# What ribosomal RNA large subunit methyltransferase A asks of a binder

The target was ribosomal RNA large subunit methyltransferase A, from Pseudomonadota.

Target sequence: MGSNAHLPVQTETLDSVLCMFGFPVVSEFARVLKSGGALLLVEAGPDHLRELREVIYPTLKPERSAEAEVPKGFTYHSSERVSYSLGLNGSKEIADLLAMTPHLYRASAEGRARAATLEMLVVTVDARIVVYTRI

Starting binder sequence: QELSYFRVYIRDRRTGKLLMSLVVISRGRIRPEEVADFAVEFLSPALGIPFRDAKVTPKGDVIEIYVRDDDDERRRR

The two are predicted to dock like this:
Amino acid sequence: MGSNAHLPVQTETLDSVLCMFGFPVVSEFARVLKSGGALLLVEAGPDHLRELREVIYPTLKPERSAEAEVPKGFTYHSSERVSYSLGLNGSKEIADLLAMTPHLYRASAEGRARAATLEMLVVTVDARIVVYTRI
Amino acid sequence: QELSYFRVYIRDRRTGKLLMSLVVISRGRIRPEEVADFAVEFLSPALGIPFRDAKVTPKGDVIEIYVRDDDDERRRR
């Protein structure tokens, strides 16, 4: 089980890599993908998790999306936007989702405490999926 | 920050044929079931694979996703 920059995957063996809301490790993604394989990067859109962010932060900033350069060793293929509502039932589901996001680390102790008191929350998933093709 | 990864196999639900082998990477600690749910929502529009009635079978850090498309449903009559 890999939790660092080096994936326990042989060179040029995968059809795709999906990186969800993380820091891309482009050189490893390029290594493990077959030629013609797909790299999918999922980035937060402006409304991503708005309802959770409204609980955590005193002032809501839009999620920022920088124009990304095409990763070395890839060509641009497409972009898609995915938007839907996600129901969270119980404090554990809310905590698990928070842990997938940078908001776990950005929030004050008070913001995290407010989120921990919730028994349910409906959040917005707002994501952009950018697809690149491995050269 | 720690990254979690999962090896994911997407298979035809009717035949078991391997359609795609991939790695899913996510920030932080996350359960395989949660990874599978999010992967299904993101993979369908990006790859054009209809994940209707997808069956997800997590086994540790390996996830198998069984999918079918609309054409397969029409052949069941």
């Amino acid at each position: 089980m890999g939790s660092n920059a080096h994936l326990p995957v042989q060179t040029e063996t995968l059809d795709s890599v999906l990186c969800m809301f993380g820091f891309p490790v482009v050189s490893e993604f390029a290594r493990v993908l077959k030629s013609g394989g797909a790299l999918l990067l999922v980035e937060a859109g402006p409304d991503h998790l708005r309802e959770l962010r409204e609980v955590i932060y005193p002032t809501l900033k839009p999620e920022r999306s920088a124009e990304a350069e095409v990763p070395k060793g890839f060509t641009y293929h497409s972009s898609e936007r995915v938007s839907y509502s996600l129901g969270l039932n119980g404090s554990k589901e809310i905590a698990d989702l928070l842990a997938m996001t940078p908001h776990l680390y950005r929030a004050s102790a008070e913001g995290r405490a407010r989120a921990a008191t919730l028994e349910m929350l409906v959040v917005t998933v707002d994501a952009r999926i950018v697809v690149y093709t491995r050269i | 920050q720690e990254l979690s990864y999962f090896r994911v196999y997407i298979r035809d639900r009717r035949t078991g044929k391997l359609l795609m082998s991939l790695v899913v990477i996510s920030r932080g600690r996350i359960r395989p079931e949660e990874v599978a749910d999010f992967a299904v929502e993101f993979l369908s529009p990006a790859l054009g694979i209809p994940f209707r009635d997808a069956k997800v079978t997590p086994k540790g850090d390996v996830i198998e996703i069984y999918v079918r498309d609309d054409d397969d449903e029409r052949r069941r009559r």

Every structure and every verdict on binding below was computed from a modelled interface; none was measured.

## Y5I

Adding Y5I to the binder was predicted to make binding no different, so the starting design remained the best design so far. Position 5 sits on the binder's first strand. Tyr5 had rested against the target's Gly2 and Pro8; Ile5 touched Leu7 instead. One modest nonpolar contact probably replaced another.

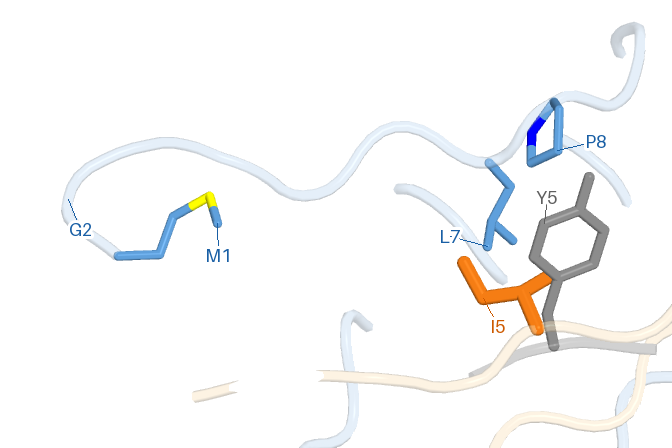
Y5I, with the old side chain in gray, the new one in orange, and the target's Met1, Gly2, Leu7 and Pro8 in blue. Dashes in these pictures mark polar contacts in a single prediction; the text follows the consensus of the predictions, so the two can differ.

## Y5V

The Y5V variant bound the target about equally, by prediction, and was not carried forward. Val5, smaller again than isoleucine, also exchanged Gly2 and Pro8 for Leu7. Elsewhere, the binder's Arg27 lost its side-chain hydrogen bond to the backbone of target Phe21. The unchanged verdict suggests that this edge of the interface asked little of the side chain.

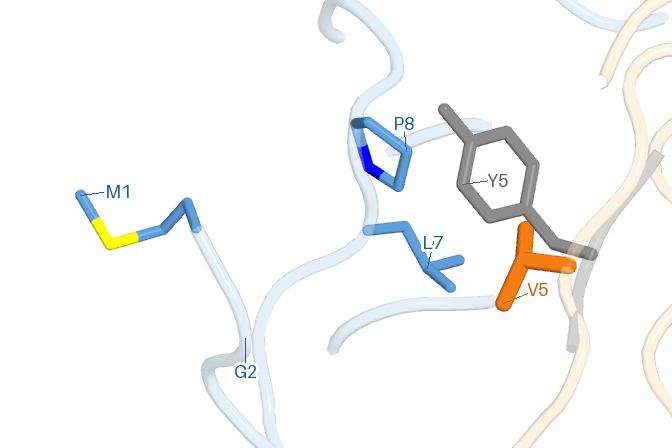
Y5V, shown with the target's Met1, Gly2, Leu7 and Pro8.

## E41Q

What E41Q did to predicted binding was leave it as it was, and the best design so far stayed in place. Glu41, on the binder's first helix, lay against the target's Tyr84. Gln41 kept that contact while giving up the negative charge. The charge itself therefore seemed to matter little here.

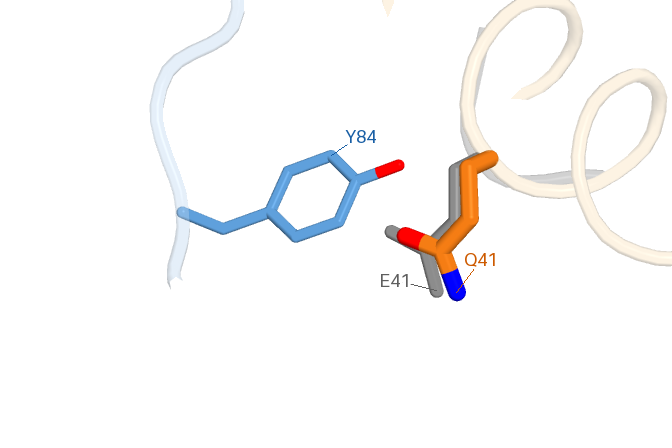
E41Q, shown with the target's Tyr84.

## S21F

Entry: S21F, binder against the target, a predicted regression from the best design so far, which was kept. Ser21 lies on the binder's second strand, where its backbone hydrogen-bonded with the target's Asp15 and Ser16. The binder's new Phe21 gained contacts with Thr13 and Leu14 and kept the backbone bonding to Asp15, but lost the bond with Ser16. The bulky ring may have disturbed the pairing of the strands.

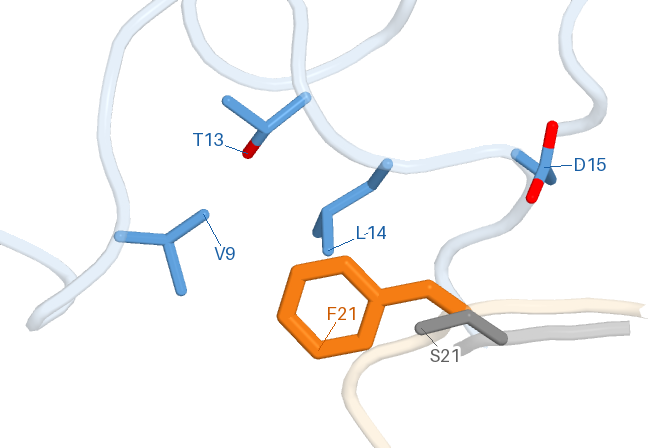
S21F, shown with the target's Val9, Thr13, Leu14 and Asp15.

## E41F

Consequence of E41F: preserved binding, according to the prediction, with no new best design. Phe41 kept Glu41's contact with the target's Tyr84 and added Val82. Meanwhile, the binder's Arg27 and Ile30 lost their packing on the target's Met100, and its Phe38 lost Leu86. Those losses may have offset the added aromatic surface.

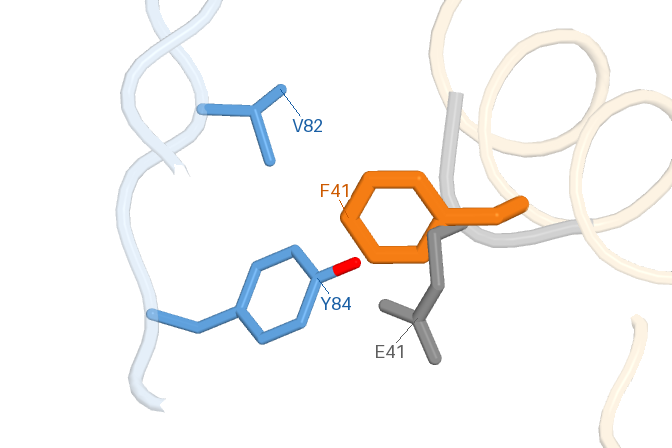
E41F, shown with the target's Val82 and Tyr84.

## A46F

In silico, the A46F variant's affinity was on par with that of the best design so far, which was retained. Ala46, on the first helix, touched the target's Ile129. The much larger Phe46 reached Leu40 and Val131 instead. Other binder residues lost contacts with Met100, Leu86 and Tyr84, so the extra bulk seemed to bring no net gain.

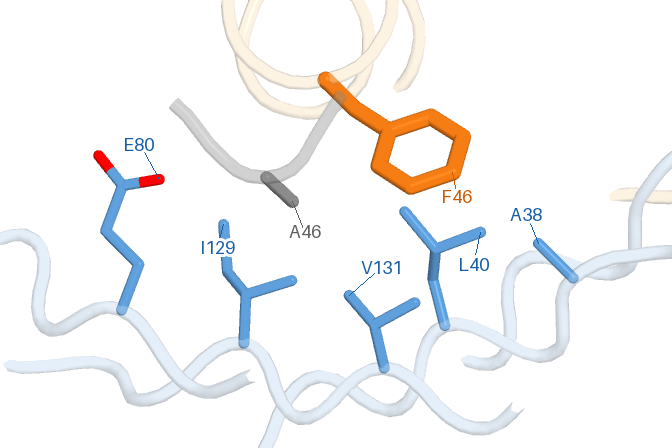
A46F, shown with the target's Ala38, Leu40, Glu80, Ile129 and Val131.

## I30Y

Adding I30Y to the binder was expected to make binding no different, and the change was not kept. Position 30 is in the loop between the second strand and the first helix. Ile30 and Tyr30 both packed against the target's Met100. Either an aliphatic or an aromatic side chain apparently suited that flexible, nonpolar partner.

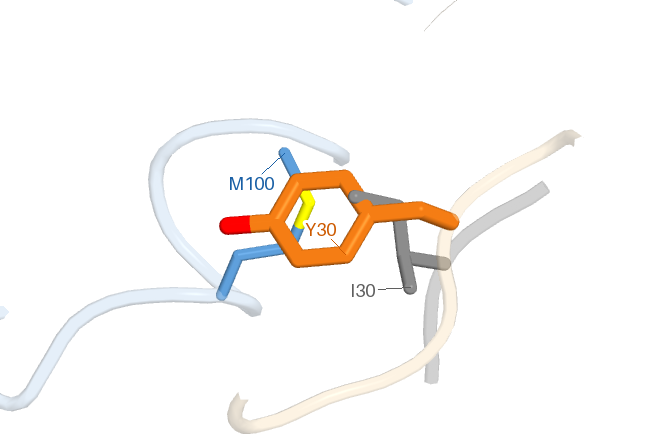
I30Y, shown with the target's Met100.

## I25R

The I25R variant bound the target worse, by prediction, and the best design so far was unchanged. Ile25, on the second strand, packed against the target's Leu7, Cys19 and Phe29. Arg25 preserved the backbone hydrogen bonds with Leu18 and Met20, but its side chain kept only Phe29. A long, charged group was probably a poor replacement for a nonpolar one among these residues.

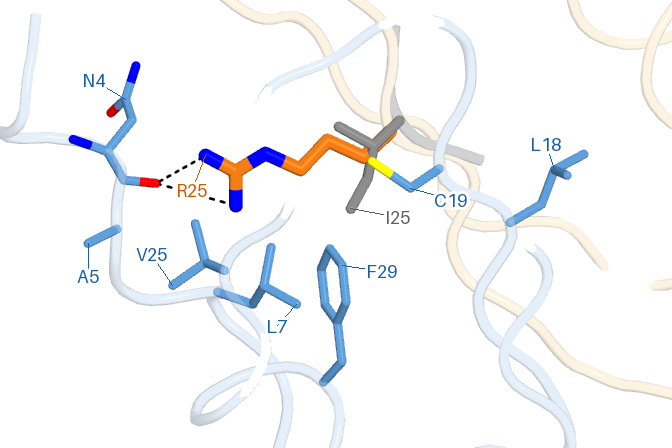
I25R, shown with the target's Asn4, Ala5, Leu7, Leu18, Cys19, Val25 and Phe29.

## S21T + R27P + R29K

What S21T, R27P and R29K together did to predicted binding was strengthen it, and this variant became the best design so far. Thr21 kept the backbone hydrogen bonds with the target's Asp15 and Ser16. Pro27, late in the second strand, gave up Arg27's side-chain hydrogen bond to the backbone of the target's Phe21 and its packing on Met100 and Thr101, leaving light contact with Met20, Phe21 and Met100. In the loop, Arg29 had only grazed Ala99, and Lys29 had no lasting partner. The contacts did not explain the gain, nor could it be assigned to any one change.

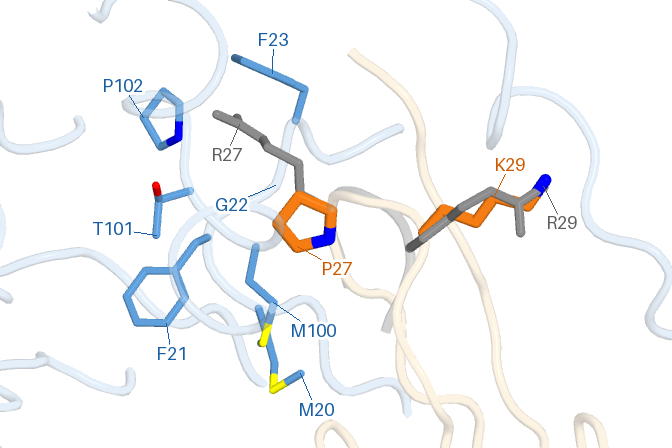
R27P and R29K, shown with the target's Met20, Phe21, Gly22, Phe23, Met100, Thr101 and Pro102.

## I25V + A39K + L47V

Entry: I25V, A39K and L47V, binder against the target, a predicted regression from the best design so far, which stood. Val25 kept its backbone bonds and its contact with the target's Phe29 but lost Cys19. On the first helix, Lys39 packed on Met20, which Ala39 had only grazed, while Val47 had a fainter hold on Leu40 than Leu47. Two smaller nonpolar side chains may have filled the surface less well, although the changes were not separated.

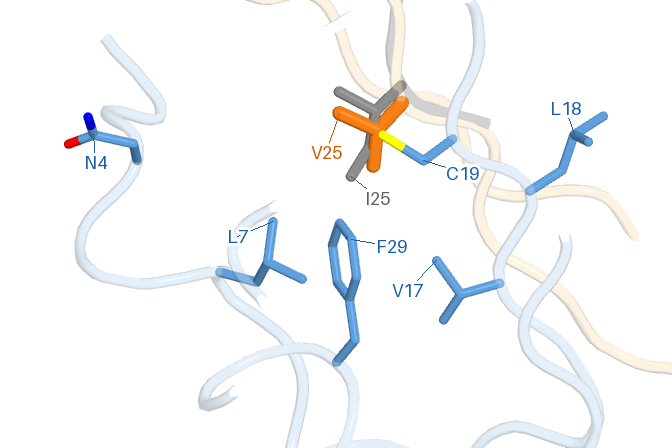
I25V, shown with the target's Asn4, Leu7, Val17, Leu18, Cys19 and Phe29.

## V24P

Consequence of V24P: strongly weakened binding, by prediction, and the best design so far was retained. Val24, in the middle of the second strand, had packed on the target's Leu18 and Met20. With Pro24, the model no longer settled on a reliable placement of the binder. Proline restricts the backbone and lacks an amide hydrogen, so it may have disrupted the strand here.

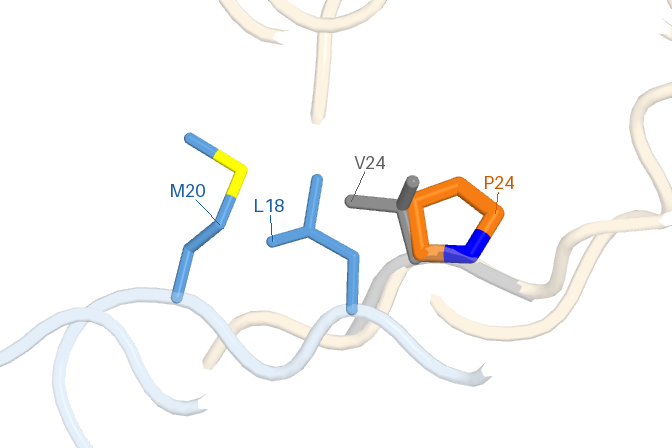
V24P, shown with the target's Leu18 and Met20.

## I25V + F42E + L47R

In silico, the affinity of the variant with I25V, F42E and L47R declined relative to the best design so far, which was kept. Phe42, on the first helix, had touched Met20, Phe21, Val42, Val82, Val125, Ala127 and Ile129 of the target; Glu42 kept only Ile129. Val25 lost Cys19, Arg47 lost Leu40, and the whole binder shifted. Placing charge against nonpolar surface probably contributed, but the share of each change is unknown.

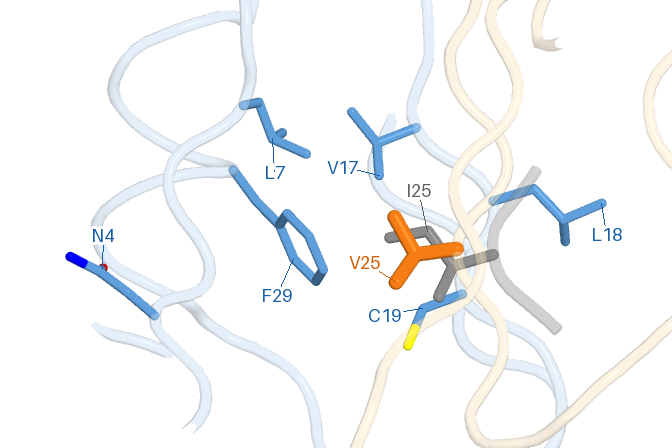
I25V, shown with the target's Asn4, Leu7, Val17, Leu18, Cys19 and Phe29.

## P27R

Adding P27R to the best design so far was predicted to make binding weaker, so Pro27 stayed. Arg27 regained firm contacts with the target's Met100 and Thr101, yet this did not help. Compact, uncharged proline may have suited the largely nonpolar surroundings better. This test isolated position 27: with Thr21 and Lys29 in place, proline was preferred to arginine.

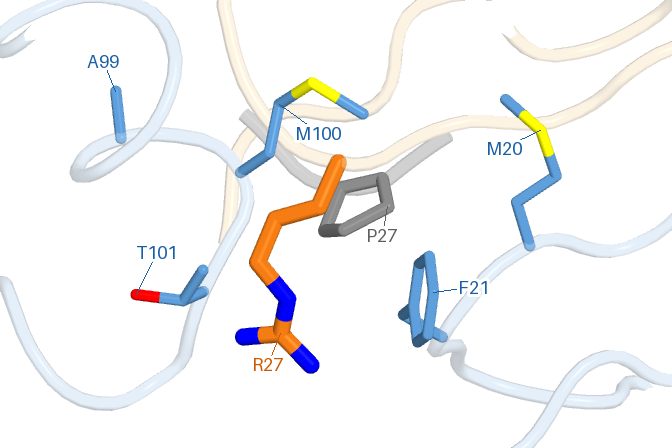
P27R, shown with the target's Met20, Phe21, Ala99, Met100 and Thr101.

## Q1M

The Q1M variant bound the target worse, by prediction, and was set aside. Gln1, at the start of the binder, had lightly approached the target's Met1. Met1 of the binder instead packed on the target's Phe23 and Tyr105. Those new contacts do not explain the decline, though Phe42 and Pro45 of the binder both lost contact with Val82.

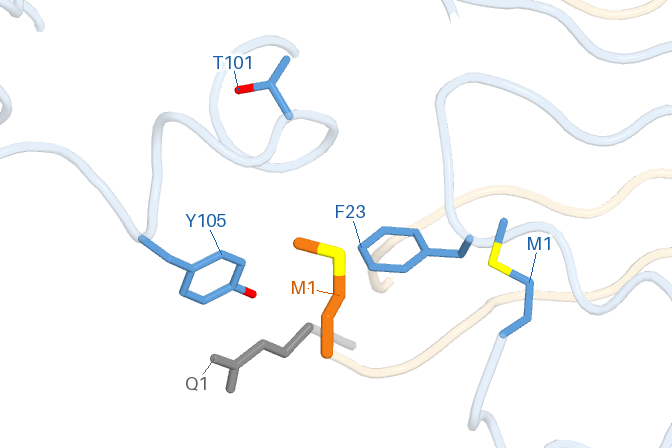
Q1M, shown with the target's Met1, Phe23, Thr101 and Tyr105.

## Y5F + E34Y + F42D

What Y5F, E34Y and F42D together did to predicted binding was weaken it, leaving the best design so far in place. Phe5 touched the target's Leu7, Pro8 and Val9, and Tyr34 replaced a negative charge near Asp96 with packing on Met100. Asp42, however, kept only Val82 from Phe42's broad nonpolar contact, adding Tyr84 and a hydrogen bond to it. The lost nonpolar surface may have outweighed the gains, but the changes were tested only together.

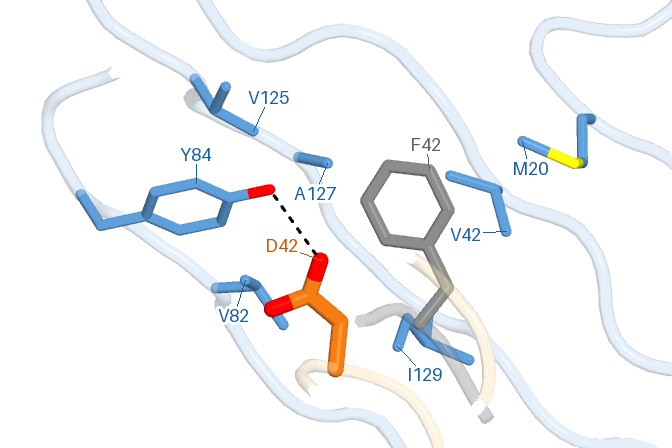
F42D, shown with the target's Met20, Val42, Val82, Tyr84, Val125, Ala127 and Ile129.

## Q1N

Entry: Q1N, binder against the target, a predicted regression from the best design so far, which kept Gln1. Asparagine has the same amide group on a shorter side chain. It moved from the target's Met1 to a light brush with Phe23. The lost reach may have mattered, but such faint contacts are weak evidence.

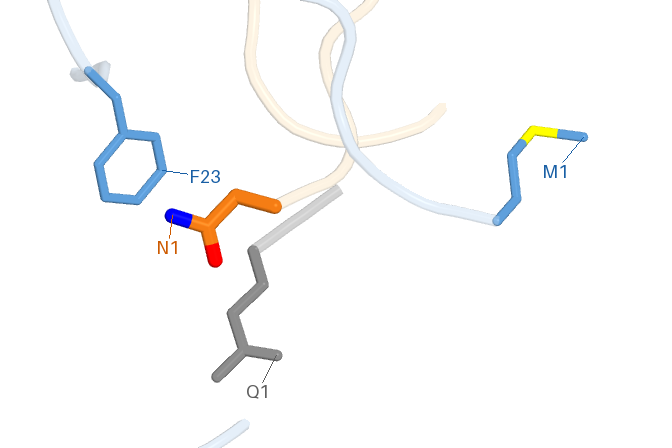
Q1N, shown with the target's Met1 and Phe23.

## L3M

Consequence of L3M: strengthened binding, by prediction, and the variant became the best design so far. Leu3, on the first strand, had packed on the target's Asn4. Met3 only skimmed Ser3 and Gly22. Both side chains are nonpolar, methionine being the more flexible, but the contacts give no clear reason for the improvement.

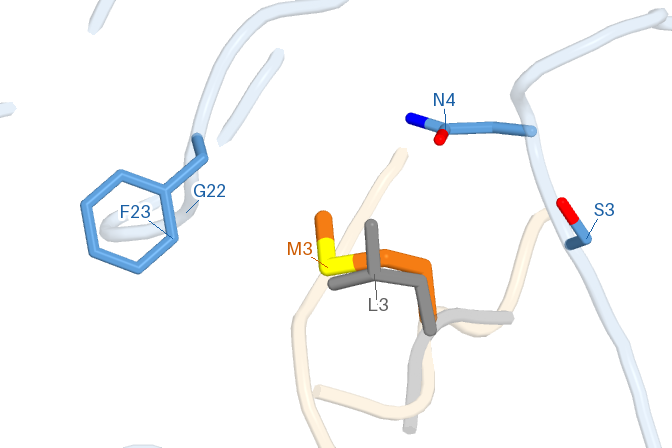
L3M, shown with the target's Ser3, Asn4, Gly22 and Phe23.

## F42H

In silico, the F42H variant's affinity declined relative to the best design so far, which retained Phe42. His42 kept Val82 and Ile129 but lost the target's Met20, Phe21, Val42, Val125 and Ala127. The binder's Phe38 gained some nonpolar contacts without rescuing the prediction. Histidine is aromatic but smaller and more polar, probably a poorer match for this greasy surface.

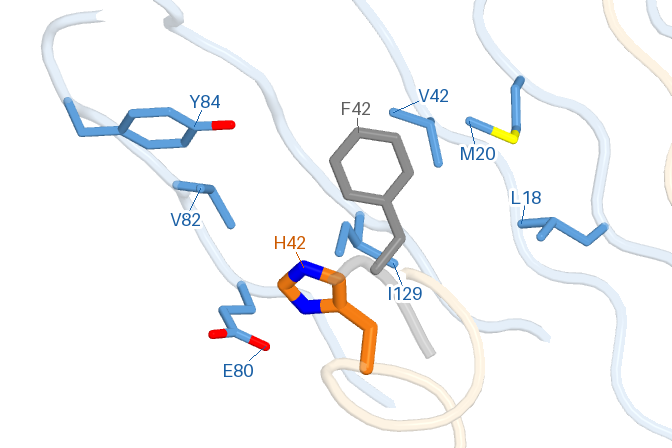
F42H, shown with the target's Leu18, Met20, Val42, Glu80, Val82, Tyr84 and Ile129.

## A46G

Adding A46G to the binder was predicted to make binding tighter, and the variant became the best design so far. Ala46 had packed on the target's Leu40 and Ile129; Gly46 left only light contact with them and Val131. Glycine usually makes a helix more flexible, so the gain was not obvious. The contacts do not explain it, especially since the much larger Phe46 had been neutral earlier.

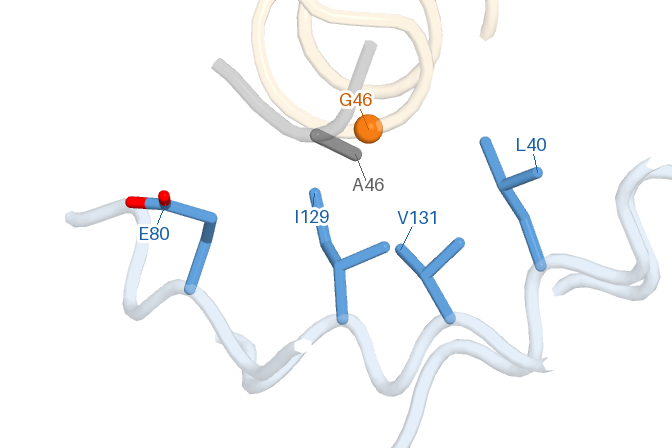
A46G, shown with the target's Leu40, Glu80, Ile129 and Val131.

## The final design

The A46G variant was the best overall. It carried S21T, R27P, R29K, L3M and A46G, and its predicted binding was far better than the starting design's.

Final binder sequence: QEMSYFRVYIRDRRTGKLLMTLVVISPGKIRPEEVADFAVEFLSPGLGIPFRDAKVTPKGDVIEIYVRDDDDERRRR

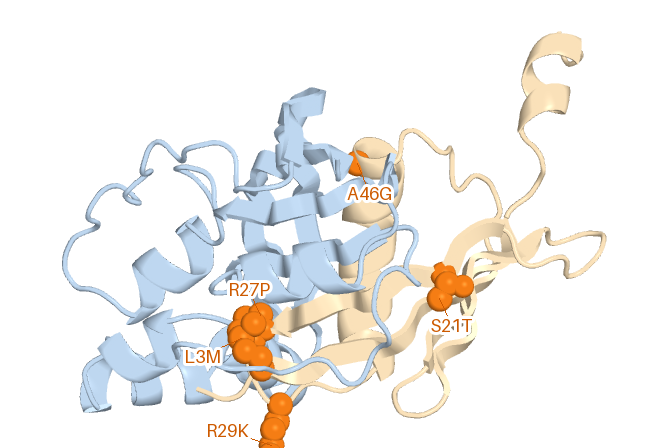
The whole final complex, with the target in pale blue, the binder in pale orange, and the side chains that differ from the start as orange spheres.

## What this target wants from a binder

The predictions favored a large, nonpolar aromatic side chain at binder position 42, facing the target's Met20, Phe21, Val42, Val82, Val125, Ala127 and Ile129. Histidine alone weakened predicted binding; glutamate and aspartate appeared only in combinations that were also predicted to be weaker.

On the second strand, they favored isoleucine at position 25 over arginine. Valine there was tested only alongside other changes. Valine at 24 was strongly favored over proline, whereas proline was preferred to arginine at 27, so proline's effect depended on its place. At 21, serine was favored over phenylalanine, and threonine was compatible with a better combination.

At the edges, the predictions favored glutamine at position 1 over methionine or asparagine, and methionine at 3 over leucine. Positions 5, 30 and 41 tolerated the single changes tried. At 46, glycine was favored over alanine, but the neutral phenylalanine result argues against a simple rule about size.

For a new binder, the predictions favor preserving the second strand's backbone pairing with the target's Asp15, Ser16, Leu18 and Met20, and keeping nonpolar side chains at positions 25 and 42. They advise against a charge at 25 or proline at 24, and against assuming that more contacts will mean a stronger predicted affinity.